# A minibinder against a Bacillaceae group-specific protein

The target, a group-specific protein from Bacillaceae or possibly one domain of it: MLNSLPKEVKISVTRSISSAFEKYMESIQWDEQTYAIDQFLAYWRTYAEENASWFRQLDDEIKRDPRFHEELAEKINDVIEKILNEPPTEQEIRTLNELIGRLGVDDIDYTCKMEAKYHIRRLTEQETGRRSQNGKQ

The starting minibinder, 63 residues long: LRFTFDSEEEKKALKIAIRIAFGFLEENKEADELIKKFDEKLKKRLEAFREYYKELREEEENQ

Co-folded model of the target and the binder:
């Protein structure tokens, strides 16, 4: 079913999962106590319906097939597993530590590269907001 | 430290959750219990990674 699809479609499936996971985790501020698989799957289904032509073009018979659901579950687990096992690079850690120091915030916990990058983006936006406010004076 | 989704229970829980999310299976007590266990395992694994990286940072600060 899913495993027999063209390589380009498999890549699109992987991207849809990783993008939806990133958006979902950002929406709950990476708070694992808030995490719920049904909430993530709602994000992913909506993302696929709006952004993934491969999903809209699948036959309804395939979408109903339990073998397709099993393959999809294996793919989602594989993608999340890879995300959570990827460590931040030394450069990402250094960038995060520099932001923490410049902004004078408390130390920031993280679980993986994706979360570290989330904090880098968040703190960078906070720093840019401070510079923009000061520059207007 | 390595995170894996290897258990048959976890694979089953996610498959059920997908079928419910797509409207092909109704929610029920047994499904809710499997999904809750899946969520609890993921939460514990994230907490373990968070502690691991915290210990690495503290070790570097103390050296």

The binder laid two helices across a largely helical site. Its first helix met a hydrophobic surface around target Leu41, Leu72 and Ile76, while its second ran from target Ile37 past Glu32 to the loop carrying Asp109 and Thr111. All structures and binding changes here were predicted by computation, and none was measured.

Each trial mutated the parent sequence, meaning the best design up to that point.

## The second helix and its surroundings

Trial 1, R50I, was predicted to impair binding severely. From the second helix, Arg50 had formed salt bridges with target Glu32 and Glu115 and hydrogen bonds to the backbone of Trp30 and Asp109. Isoleucine still touched target Asp109 and Thr111 but could make none of those polar links, which probably explained the loss.

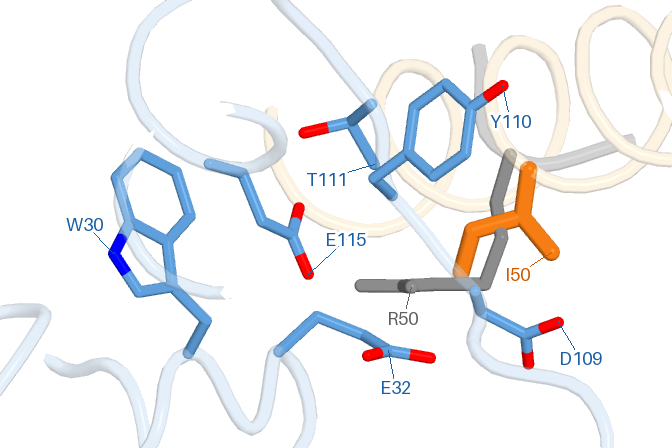
R50I near target Trp30, Glu32, Asp109 and Glu115, with the old side chain gray, the new one orange and target residues blue. Dashes in these pictures mark polar contacts in a single prediction; the text goes by what most predictions agree on, which may be fewer bonds.

Trial 2, F5L/R57W, ranked worse. In the binder's opening loop, Leu5 gained a backbone hydrogen bond to target Asn77 but lost Ile80. On the second helix, Trp57 exchanged salt bridges with target Asp107 and Asp109 for contact with Pro88 and Tyr110. Either mutation could have been responsible.

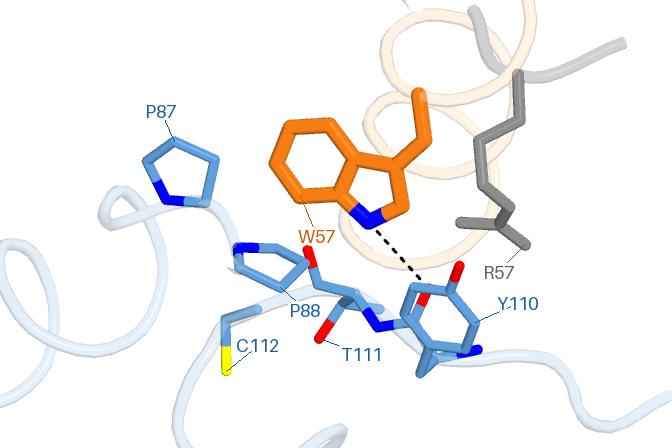
R57W near target Pro88 and Tyr110, with the old binder laid onto the new pose.

In trial 3, E10R/K54G, predicted binding was reduced. Arg10 gave the first helix a hydrogen bond to target Asn77 and a salt bridge with Glu81, while binder Lys54 had only grazed target Asp109. These contacts did not explain the result, although glycine may have destabilized the second helix.

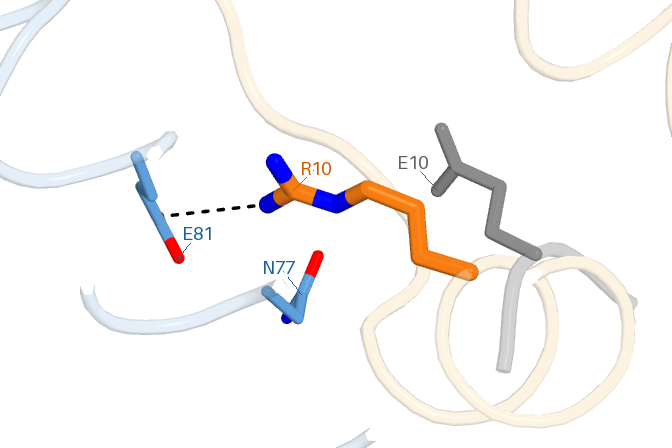
E10R beside target Asn77 and Glu81.

Trial 4, K15W/R57T, was expected to hurt binding. On the first helix, Trp15 hydrogen-bonded to the backbone of target Pro66 but gave up the salt bridge with Glu70. Binder Thr57 traded the bridges to target Asp107 and Asp109 for a hydrogen bond to Tyr110. That acidic loop may have preferred arginine, but neither replacement was tested alone.

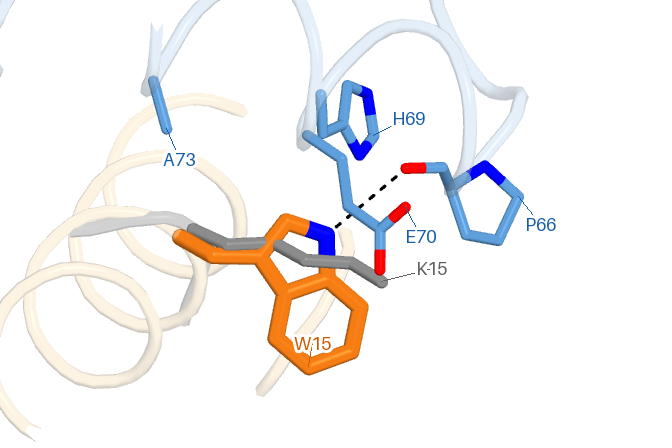
K15W among target Pro66, His69 and Glu70.

With R19D/R50V in trial 5, the modelled interface deteriorated sharply. Asp19, on the first helix, hydrogen-bonded to target His69 instead of resting against it and Pro66. Binder Val50 kept only contact with target Asp109. Given trial 1, losing the arginine's polar network was the likelier cause.

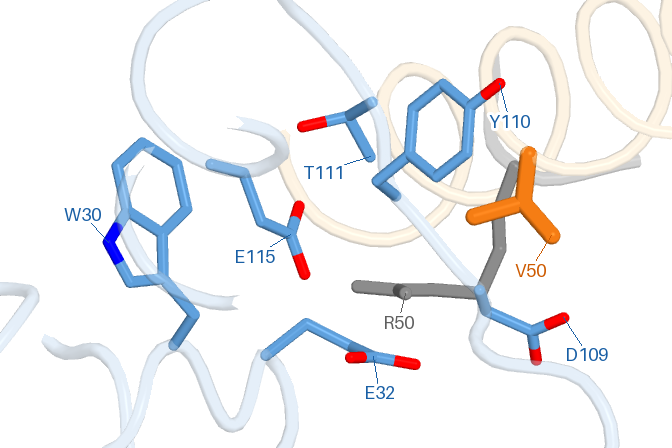
R50V near target Glu32, Asp109 and Glu115.

## Around target Glu32 and Gln33

Trial 6, L46M, left predicted binding essentially unchanged. Midway along the second helix, methionine kept target Glu32 and Thr111 and swapped Leu84 for Trp30, apparently an even exchange of packing.

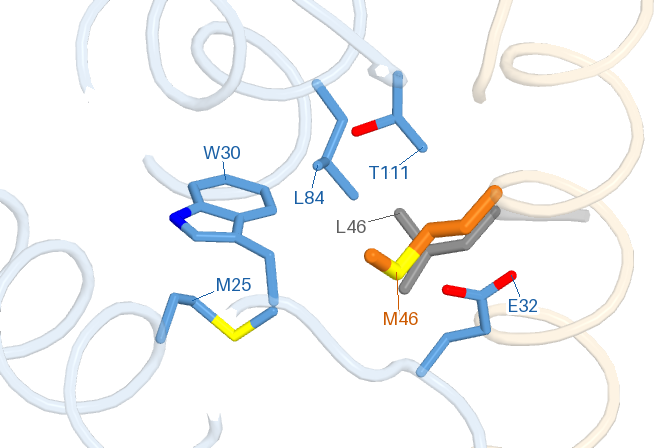
L46M among target Trp30, Glu32, Leu84 and Thr111.

Trial 7, K43R, ranked about the same. A helical turn earlier, arginine lay against target Glu32 and Gln33 as lysine had, offering a similar long, positive side chain. The starting design remained the parent sequence.

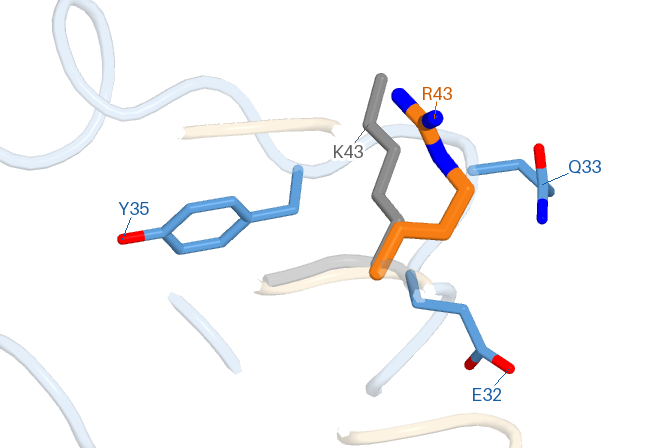
K43R beside target Glu32, Gln33 and Tyr35.

## Along the first helix

Trial 8, R19E/F22E, made little difference to predicted binding. Binder Glu19 hydrogen-bonded to target His69 and lost Pro66. At the helix's end, Glu22 gave up the ring's contact with target Trp44 but formed a salt bridge with Arg45. The new polar links may have offset the lost packing.

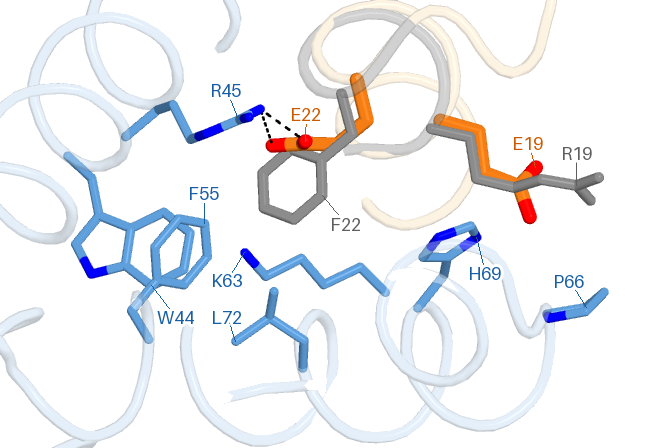
R19E/F22E near target Trp44, Arg45 and His69.

Trial 9, K11E/F38P, ranked far worse. Binder Glu11 placed a negative charge near target Glu74, and Pro38, in the second helix, lost phenylalanine's contact with target Ile37. Charge repulsion, lost packing and proline's tendency to break helices could each have contributed.

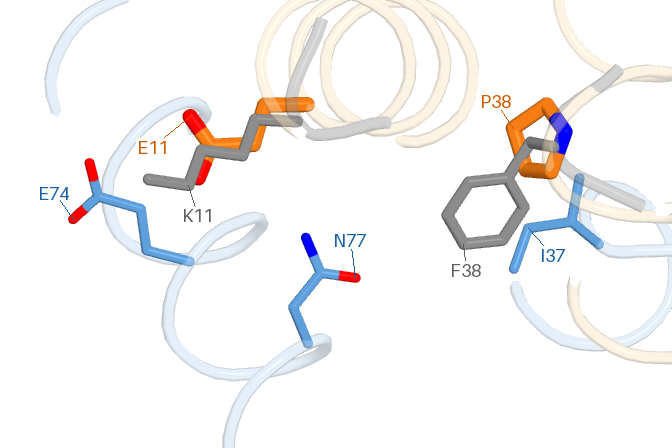
K11E/F38P with target Ile37, Glu74 and Asn77.

Trial 10, K15T, was predicted to improve binding. Threonine stayed against target His69 and Glu70, giving up Pro66 and the Glu70 salt bridge. Meanwhile, binder Lys11 gained a bridge to target Glu74, so perhaps the shorter side chain let the helix settle more favorably. This variant became the parent sequence.

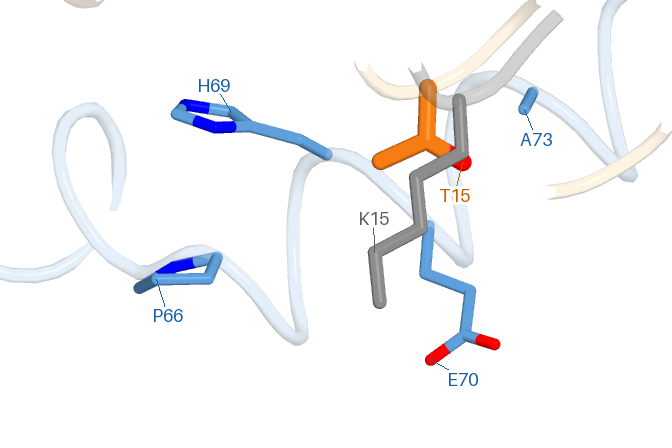
K15T beside target Pro66, His69 and Glu70.

In trial 11, F22V, predicted binding was greatly reduced. Binder Phe22 had nestled against target Trp44, Arg45 and Phe55, whereas valine hardly reached that surface. Hydrophobicity alone seemed insufficient, since valine offered neither the ring's reach nor the salt bridge that glutamate made in trial 8.

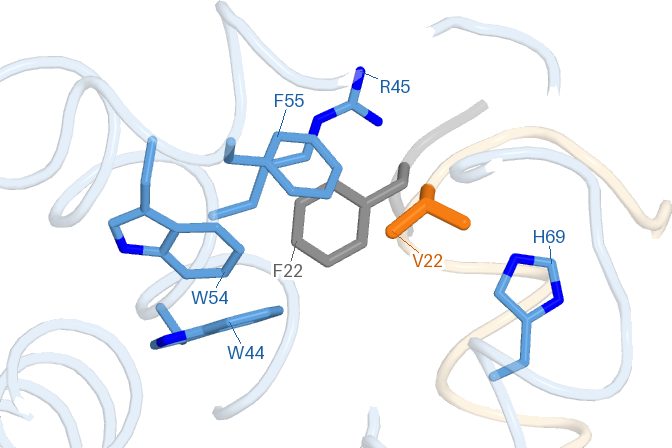
F22V facing target Trp44, Arg45 and Phe55.

## The connecting loop and its flanking helices

Trial 12, K43Y, was expected to hurt binding badly. In the parent sequence, Lys43 lay against target Gln33 and Tyr35. The variant could not be placed reliably, so its contacts offered no explanation. Since arginine had been tolerated, flexibility or positive charge may have mattered.

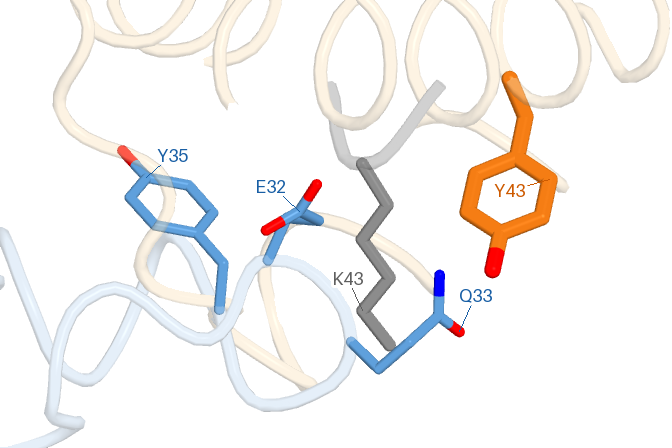
K43Y near target Glu32, Gln33 and Tyr35, with the variant laid onto the earlier design's pose.

After G23A in trial 13, predicted binding held about steady. This glycine in the binder's connecting loop had no lasting target contact, and alanine's methyl group merely brushed target Arg45. The mutation was not kept.

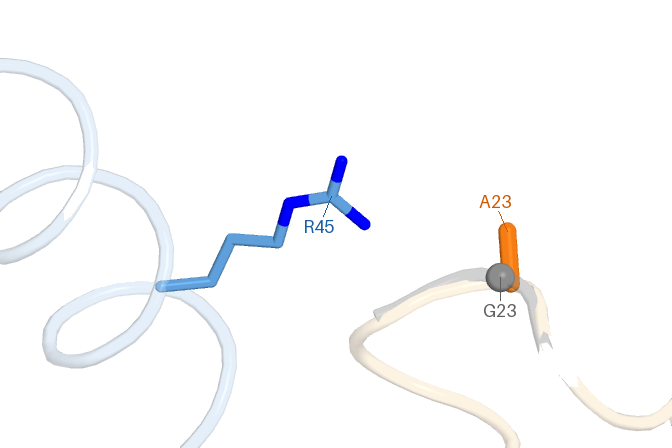
G23A beside target Arg45.

Trial 14, F49L/Y53K, ranked roughly level with the parent sequence and was not carried forward. On the second helix, Leu49 kept target Leu84 and exchanged Asn85 for Thr111. Binder Tyr53 had hydrogen-bonded to the backbone of target Leu84 and leaned on Pro87, Thr111 and Cys112. Lysine retained the Thr111 contact and bonded to that residue's backbone instead.

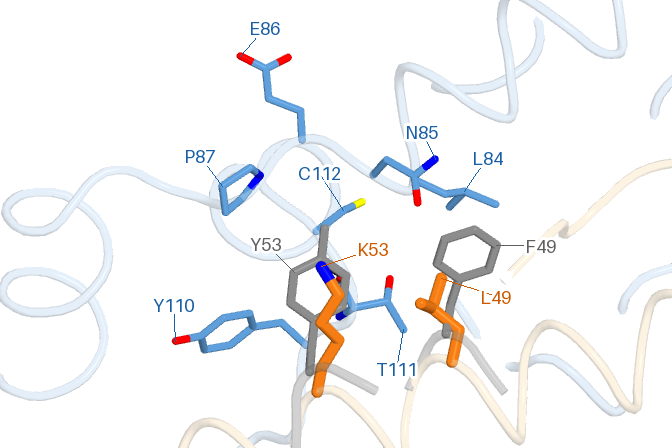
F49L/Y53K near target Leu84, Asn85, Pro87 and Thr111.

Trial 15, Y53M, was predicted to impair binding. Methionine only skimmed target Tyr110 and Thr111, losing tyrosine's packing and hydrogen bond. Both tyrosine and lysine had bonded to the target backbone, suggesting that a polar tip helped, although lysine had been tested only alongside F49L.

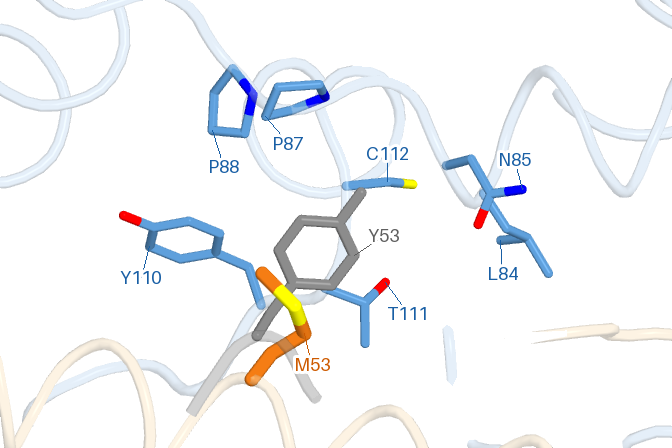
Y53M near target Leu84, Pro87, Tyr110 and Thr111.

With T15I/F24Y in trial 16, the modelled interface improved, and both mutations were kept. Binder Ile15 held target Glu70 but lost His69, while Tyr24, in the connecting loop, met target Lys63, Arg64 and His69 just as phenylalanine had. Farther away, binder Lys43 gained a hydrogen bond to the backbone of target Gln33, and binder Arg57 settled against target Asp109. The local contacts did not explain the gain, and neither mutation could be credited alone.

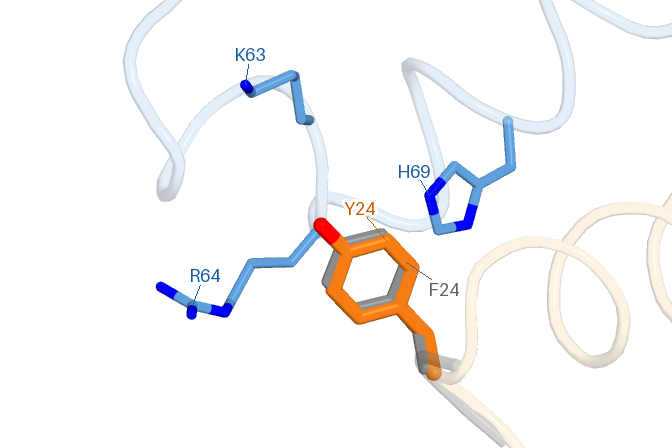
F24Y beside target Lys63, Arg64 and His69.

## What this target wanted from a binder

The best design came from trial 16. It differed from the start by K15I/F24Y and ranked far better, with a confidently predicted interface.

Its sequence: LRFTFDSEEEKKALIIAIRIAFGYLEENKEADELIKKFDEKLKKRLEAFREYYKELREEEENQ

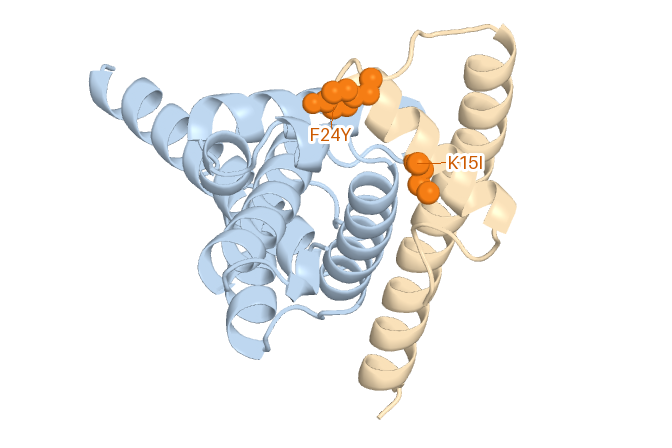
The final complex, with the target pale blue, the binder pale orange and the side chains of K15I/F24Y as orange spheres.

The predictions favored keeping an anchor on each binder helix: Arg50, for its charge and hydrogen bonds around target Glu32 and Glu115, and Phe22, for a ring that reached target Trp44, Trp54 and Phe55. They also favored a long, positive side chain at binder position 43 and, more tentatively, a hydrogen-bond donor at 53. Threonine ranked above lysine at 15, and isoleucine there together with tyrosine at 24 ranked higher still.

Support for binder Lys11, Phe38 and Arg57 was less direct, because they were replaced only in paired mutations. Leucine and methionine served about equally at 46. Binder Phe3, Leu14, Ile18 and Leu42 supplied hydrophobic packing but were never varied.

The predictions disfavored branched hydrophobic replacements for the anchors, tyrosine at 43 and methionine at 53. With less certainty, they argued against an acidic residue facing target Glu74, and against proline or glycine within the binder's second helix.